Antibody substitutions against an Lrp/AsnC family regulator

A glutamate on a loop of the target, just past a helix bearing a tyrosine and two aspartates, was the most distinctive residue of this site, with both antibody chains gathered around it. The target was an Lrp/AsnC family transcriptional regulator from Paracoccus, possibly a single domain of it. All structures and binding outcomes here were computed, and none was measured.

Target sequence: MRPVFVQFRCTPGKTYEVADAIYDREVVSELYSTSGEYDLLAKVYVPEDQDVGHYLSERLFDIPDISRTLTTMTFRAF

Starting antibody Fv: VH: EVQLVESGGGLVQPGGSLRLSCAASEITISDYNMRWVRQAPGKGLEWVSDIRVLGKIRYADSVKGRFSISRDNSKNTMYLQMSDLRAEDTAVYYCARVLDSEPLGGNVWGQGTTVTVSS VL: DIQMTQSPASLSASVGDRVTISCQASQDIRGFLNWYQHKPGRAPKLLIFDYRTLYTGVPSRFSGSGSGTHFTLTISSLQPEDIATYYCLQTYRKPVTFGGGTKVEIK

Folding the sequences together gives this model.
């Protein structure tokens, strides 16, 4: 499995509810609140045999009150 | 190794109370969603309750109003307070960390503690 | 609540046989399905998550498939250590719900 980082921008006032829903999907290993353009940062391990975009879309991106996402692929941990 | 160890099971009369503990080592339980699952004799696995990282709680309809889940972060321990116990609550009770995508740390269950409700 | 129906409730097979266990959901669960192996006196053990992804350290004779509401666990060549009860668990909607279990025995 490889780690992928996902940032979420949430509807104002809904970040707590979105974070709770993300945890309930049972797919994130770490979730943080963040400052700046995005509100949440998640670390997700994606199975090597799966398309990352489809995996995340099927499991996370249908959660209400997400207005924008940014997915950062990783290649190697240092 | 990450471990969950249940304790507090025993024999109790109907209408009685019992508190189960789930002590964790090598993880901080407040960082994870946690759950209780039970198995009555001769029956399958049944979800009982969960407590989420952000503090929200769910119960199975069969225990709602009688059971209370909580965490004590200073002791790294989750609890299940059981009240008004009934014969159908007789089971082995497991605590578990809710599965996440992390390949080595996502599947952690305790070995179980037995609760027997008998007159 | 989403109801999970497993079949068969029990089965007997010989060492080396192909074994298939079914799990039916009362509504579409979008592949949010896990398979567990449970032996008496032991903690339940995760075999498959995301309906088809093998958990680390699980033998390759185990596989999962399905879509929508119907899912299967397959053991391609049954071994003596596979004697256990197998459970599916849906995690799409809360509360999470287990199937009734399938007890697997050796003839």
């Amino acid at each position: 499995m490889r780690p992928v980082f996902v940032q979420f921008r949430c509807t104002p006032g809904k970040t707590y509810e979105v974070a709770d829903a993300i945890y309930d999907r049972e797919v994130v290993s770490e979730l943080y609140s963040t400052s700046g353009e995005y509100d949440l940062l998640a670390k997700v391990y994606v199975p090597e045999d799966q398309d990352v975009g489809h995996y995340l879309s099927e499991r996370l991106f249908d959660i209400p009150d997400i207005s924008r996402t940014l997915t950062t692929m990783t290649f190697r941990a240092f | 190794e990450v471990q969950l160890v249940e304790s507090g099971g025993g024999l109790v009369q109907p209408g009685g109370s019992l508190r189960l503990s789930c002590a964790a080592s090598e993880i901080t339980i407040s960082d994870y969603n946690m759950r209780w699952v039970r198995q009555a004799p001769g029956k399958g696995l049944e979800w009982v309750s969960d407590i989420r990282v952000l503090g929200k709680i769910r119960y199975a309809d069969s225990v709602k109003g009688r059971f209370s889940i909580s965490r004590d972060n200073s002791k790294n321990t989750m609890y299940l307070q059981m009240s008004d116990l009934r014969a159908e609550d007789t089971a082995v009770y497991y605590c578990a960390r809710v599965l996440d995508s992390e390949p080595l740390g996502g599947n952690v269950w305790g070995q179980g503690t037995t609760v027997t409700v008998s007159s | 609540d989403i109801q999970m129906t497993q079949s068969p409730a029990s089965l007997s097979a010989s060492v080396g046989d192909r074994v298939t266990i079914s799990c039916q959901a009362s509504q579409d669960i979008r592949g949010f399905l896990n398979w567990y192996q449970h032996k008496p006196g032991r903690a339940p053990k995760l075999l498959i998550f995301d309906y088809r992804t093998l958990y680390t350290g699980v033998p390759s004779r185990f596989s999962g498939s399905g879509s929508g509401t119907h899912f299967t666990l397959t053991i391609s060549s049954l071994q003596p250590e596979d004697i256990a009860t197998y459970y599916c668990l849906q995690t799409y909607r809360k509360p999470v719900t287990f199937g009734g279990g399938t007890k697997v025995e050796i003839k």

HC and LC mark the antibody's heavy and light chains, each numbered sequentially. The glutamate was target E26, and the helix carried target Y16, A19, D20, Y23, D24 and R25. Each round altered the best design so far and was compared with it.

The first round made LC K94->Y in CDR-L3, where the lysine formed a salt bridge with target E26 and lay against target D24, hydrogen bonding to its backbone. Predicted affinity was lower, and the lysine stayed. The variant could not be placed reliably, but a neutral ring probably suited this acidic spot less than a positive charge.

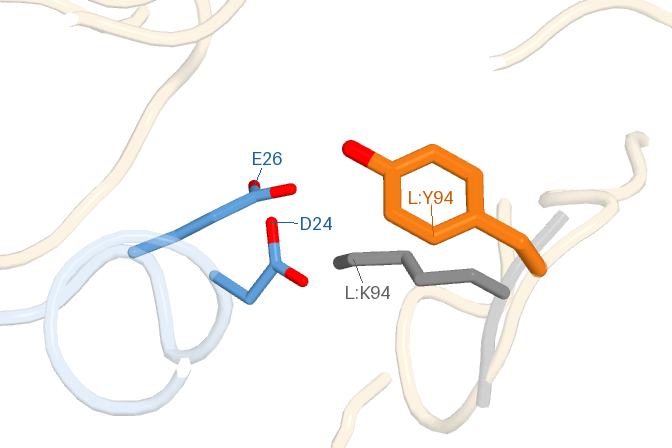
LC K94->Y laid onto the earlier pose near target D24 and E26, with the old side chain gray, the new one orange and target residues blue. The close-ups each come from a single predicted structure, whose polar contacts are dashed; the description keeps to bonds found in a majority of the models.

HC R35->M replaced the CDR-H1 arginine that also bridged to target E26. Computed binding went down sharply, so the substitution was dropped. No dependable pose emerged. Methionine is long but uncharged, which suggests that the glutamate needed the arginine's charge.

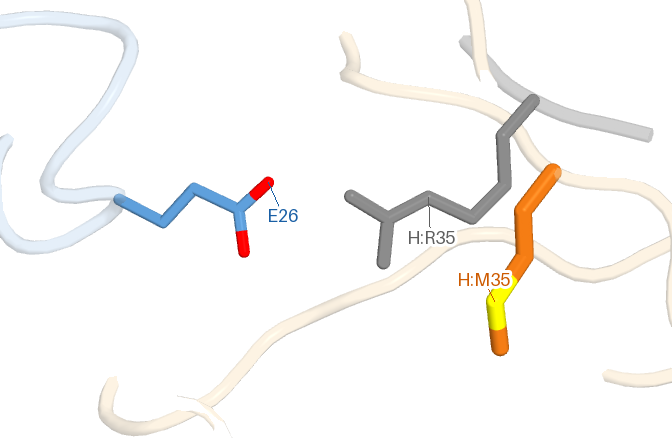
HC R35->M beside target E26.

Next came LC V96->F, at a CDR-L3 valine that only grazed target E26. The variant had lower predicted affinity and was set aside. Its pose was uncertain, though a bulky ring may have crowded the charged groups around the glutamate.

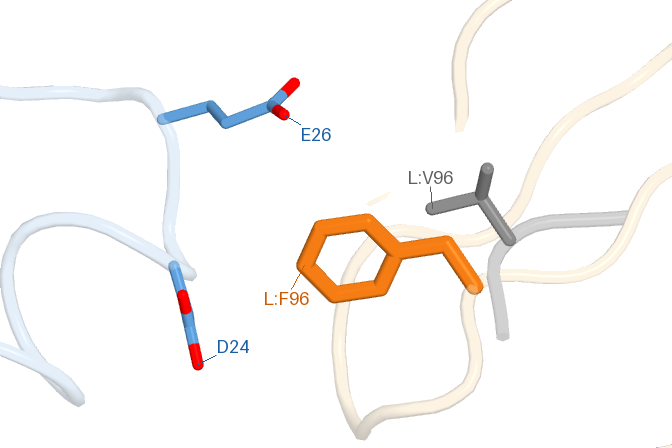
LC V96->F with target D24 and E26.

Round four paired HC V53->P in CDR-H2 with HC V98->I in CDR-H3. The valines rested on target Y23 and E26, respectively. Computed binding went down, and both valines remained. Without a trustworthy pose or a test of either alone, the loss could not be assigned.

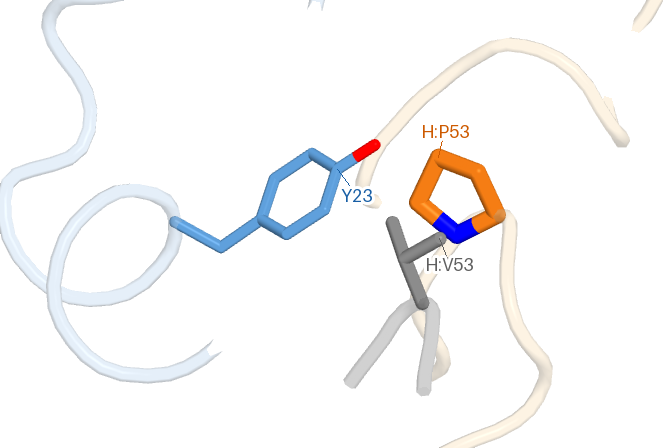
HC V53->P beside target Y23.

HC R58->F and HC E102->Y put rings in place of a CDR-H2 arginine bridged to target D24 and a CDR-H3 glutamate lying on target Y45. Predicted affinity was lower, and neither was kept. The geometry was again unresolved. Leaving the aspartate without this polar partner was one possible cost, but the tyrosine could also have been responsible.

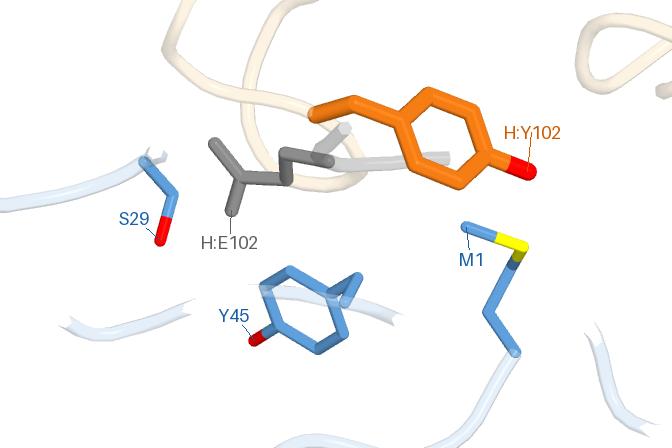
HC E102->Y with target M1, S29 and Y45.

HC P103->L changed a CDR-H3 proline nestled against target M1 and Y45. Computed binding fell steeply, and the proline stayed. The model gave no reliable placement. Since leucine is also nonpolar, the proline's compact shape or its restraint of the loop probably mattered.

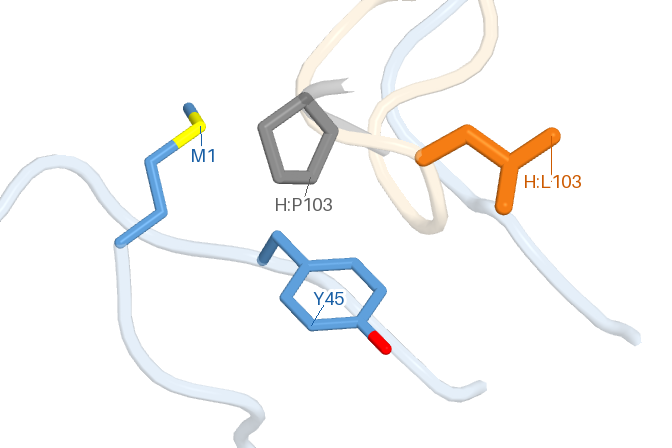
HC P103->L laid onto the earlier pose near target M1 and Y45.

Round seven combined HC L104->Y, at a CDR-H3 position with no lasting target contact, and LC F32->Q, at a CDR-L1 ring lying against target R25 and R59. Predicted affinity was much higher, and this became the best design so far. The tyrosine made no lasting contact either, while the glutamine touched only R59. Elsewhere, HC K56 gained a salt bridge to target D20, LC D50 moved its hydrogen bond from target Y55 to Q50, and CDR-H3 lost some packing. A polar amide may suit the arginine-rich edge, or the tyrosine may have supported its loop, but neither was tested alone.

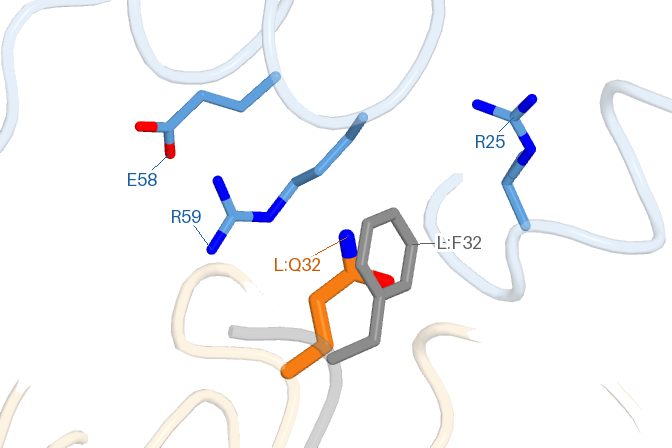
LC F32->Q with target R25, E58 and R59.

HC R52->L removed a CDR-H2 arginine that bridged to target D20 and D24 and lay against the latter. Computed binding went up, and the leucine was carried forward. It still touched D24, while HC K56 switched its salt bridge from D20 to D24 and HC L54 reached target Y23. With other positive residues nearby, the arginine may have been dispensable, and leucine would be cheaper to bury. The gain came even though HC D50 now sat near the like-charged target E26.

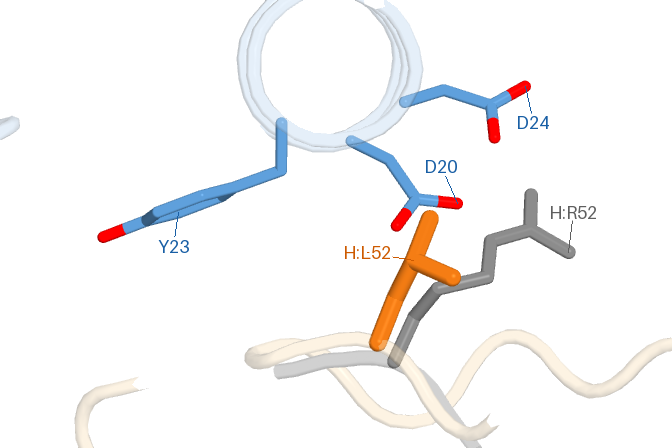
HC R52->L with target D20, Y23 and D24.

Round nine revisited HC V53->P, at the valine on target Y23, together with HC R58->H, at the arginine bridged to target D24. The pair gave higher predicted affinity, and both joined the best design so far. Proline kept the Y23 contact, and HC L52 now shared it. Histidine lay against D24 and hydrogen bonded to it, as the earlier phenylalanine side chain could not have done. The proline had also appeared in a variant with lower predicted affinity, so its effect may have depended on its companions.

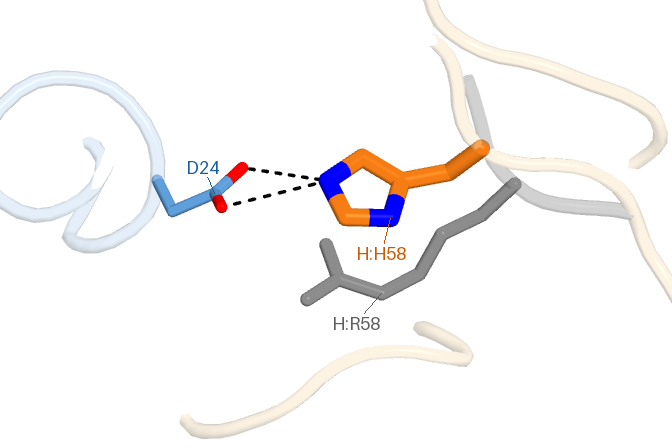
HC R58->H beside target D24.

HC N33->F and HC L54->Y replaced a CDR-H1 asparagine hydrogen bonded to the backbone of target Y23 and a CDR-H2 leucine resting on target D20. Computed binding went far down, and the pair was discarded. Both rings settled on Y23, the hydrogen bond vanished, HC L52 left target D24, and HC D100 left target V28 and S29. Together the rings may have overfilled the space along the helix.

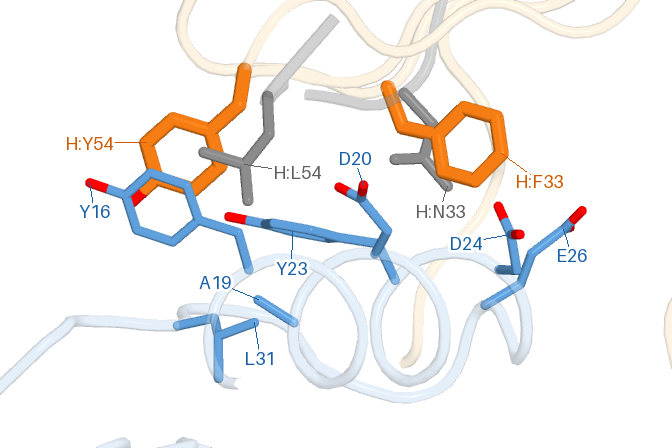
HC L54->Y and HC N33->F with target Y16, A19, D20, Y23, D24, E26 and L31.

Then came HC P53->R and HC V98->P, at residues touching target Y23 and E26, respectively. Predicted affinity was much lower, so neither was retained. The arginine lay on Y23 and hydrogen bonded to it, but the new proline scarcely reached E26, and CDR-H3 lost packing against target V28, S29 and Y45. Proline may have bent that loop unfavorably, although the arginine's share was unknown.

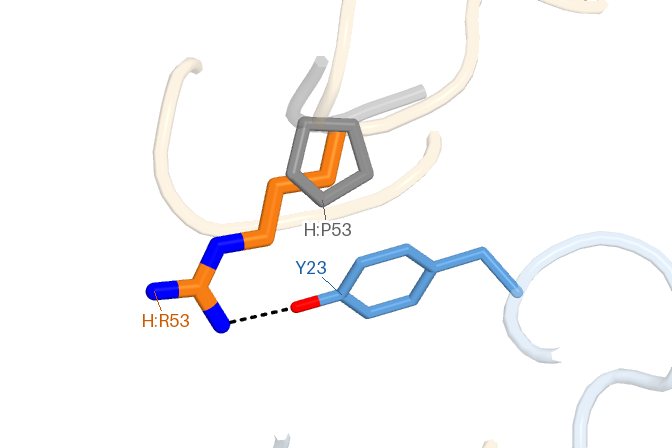
HC P53->R beside target Y23.

In round twelve, HC L52->A shortened the leucine covering target Y23 and D24, and HC P53->L replaced the proline on Y23. A large drop in computed binding left the best design so far unchanged. The new leucine still met Y23, but alanine had no stable contact. A gap at position 52 was a plausible cause, as was loss of the proline's stiffness.

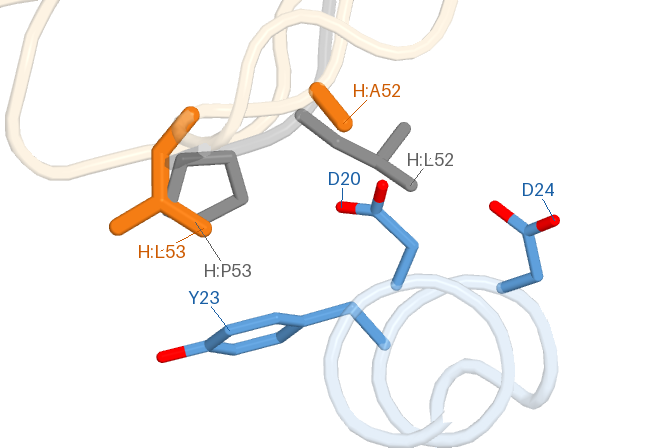
HC L52->A and HC P53->L with target D20, Y23 and D24.

HC D100->A trimmed a CDR-H3 aspartate that leaned on target V28 and S29. Predicted affinity was about the same, and the aspartate was left in place. Alanine only brushed target E26 through S29. HC S101 traded its hydrogen bonds to the backbone of target V27 and Y45 for one between its own backbone and that of E26. The loop apparently could rearrange here, and the acid seemed inessential.

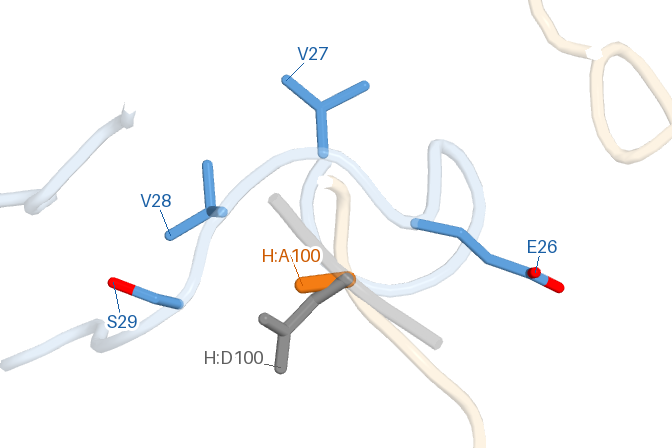
HC D100->A with target E26, V27, V28 and S29.

HC L54->P accompanied LC D50->G, altering the leucine on target D20 and a CDR-L2 aspartate bridged to target R59. Computed binding went down heavily, and both were rejected. Proline touched target Y23 instead of D20, glycine hardly reached R59, and LC R30 lost its backbone hydrogen bond to R59. Losing that arginine's partners probably hurt, but the proline may have contributed.

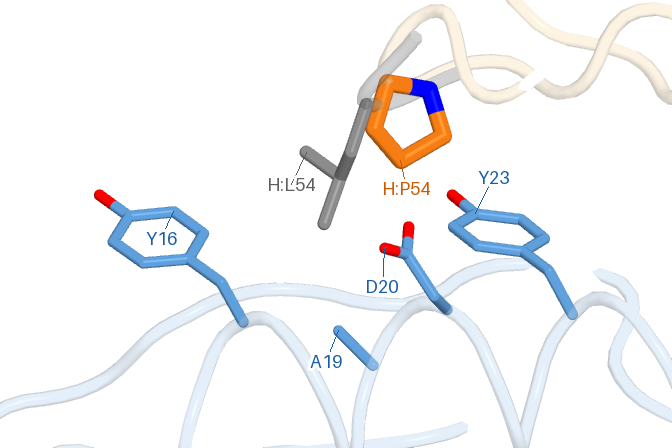
HC L54->P with target Y16, A19, D20 and Y23.

HC L54->V changed the same leucine on target D20 by itself. Predicted affinity was lower, and leucine stayed. Valine touched target Y16 and Y23 as well as D20, so the contacts did not explain the decline.

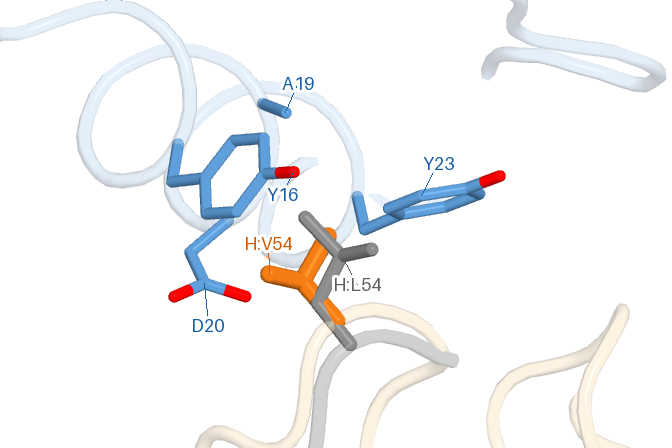
HC L54->V with target Y16, A19, D20 and Y23.

HC R35->L and LC V96->T replaced the arginine bridged to target E26 and the valine that skimmed it. Computed binding was far weaker, and the pair was not adopted. Neither new residue held a target contact. HC N33 and HC L99 met E26 instead, while HC V98 left it. Given the earlier methionine result, the missing positive charge was the likeliest cause, though the threonine was not tested separately.

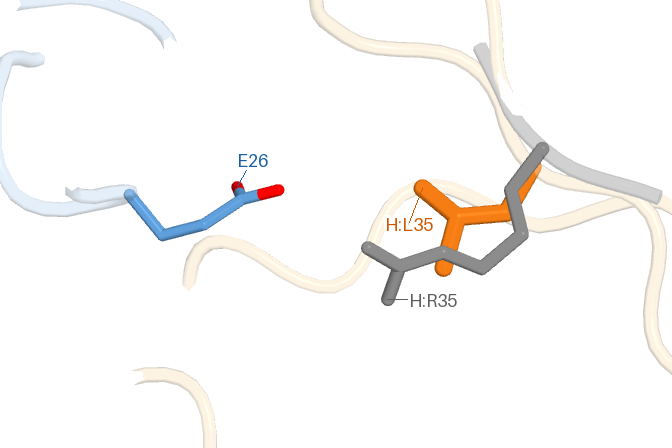
HC R35->L beside target E26.

The best design overall came from round nine and carried HC R52->L, HC V53->P, HC R58->H, HC L104->Y and LC F32->Q. Its predicted affinity was much higher than that of the start, and its interface was modelled with confidence.

Final antibody Fv: VH: EVQLVESGGGLVQPGGSLRLSCAASEITISDYNMRWVRQAPGKGLEWVSDILPLGKIHYADSVKGRFSISRDNSKNTMYLQMSDLRAEDTAVYYCARVLDSEPYGGNVWGQGTTVTVSS VL: DIQMTQSPASLSASVGDRVTISCQASQDIRGQLNWYQHKPGRAPKLLIFDYRTLYTGVPSRFSGSGSGTHFTLTISSLQPEDIATYYCLQTYRKPVTFGGGTKVEIK

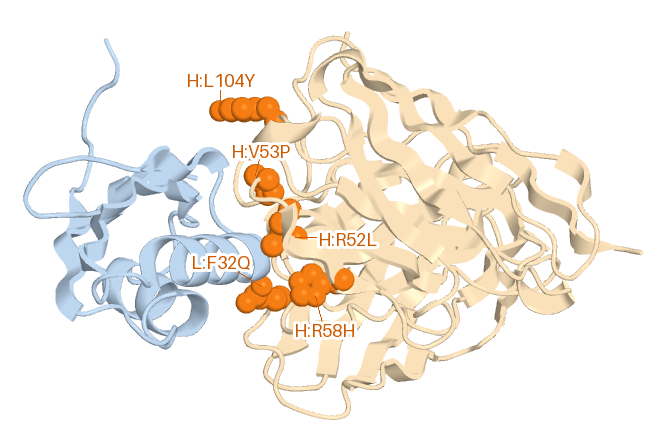
The final complex, with the target pale blue, the antibody pale orange and side chains that differ from the start as orange spheres.

The predictions favored positive charge around target E26, from arginine at HC 35 and lysine at LC 94, with a small valine beside them at LC 96. Along the target helix they favored moderate nonpolar side chains: leucine at HC 52 over Y23 and D24, and leucine at HC 54 on D20. Target D24 retained polar partners in HC K56, HC H58 and LC K94. Against target M1 and Y45, proline was preferred to leucine at HC 103, whereas HC 100 tolerated alanine.

Evidence from paired substitutions was less certain. It supported proline at HC 53 with histidine at HC 58, and glutamine at LC 32, near target R25, with tyrosine at HC 104. It also favored keeping HC N33 on the backbone of target Y23 and LC D50 opposite target R59. The predictions argued against removing charge from E26's partners, crowding E26 or Y23 with rings, and assuming that an extra contact or salt bridge would strengthen binding.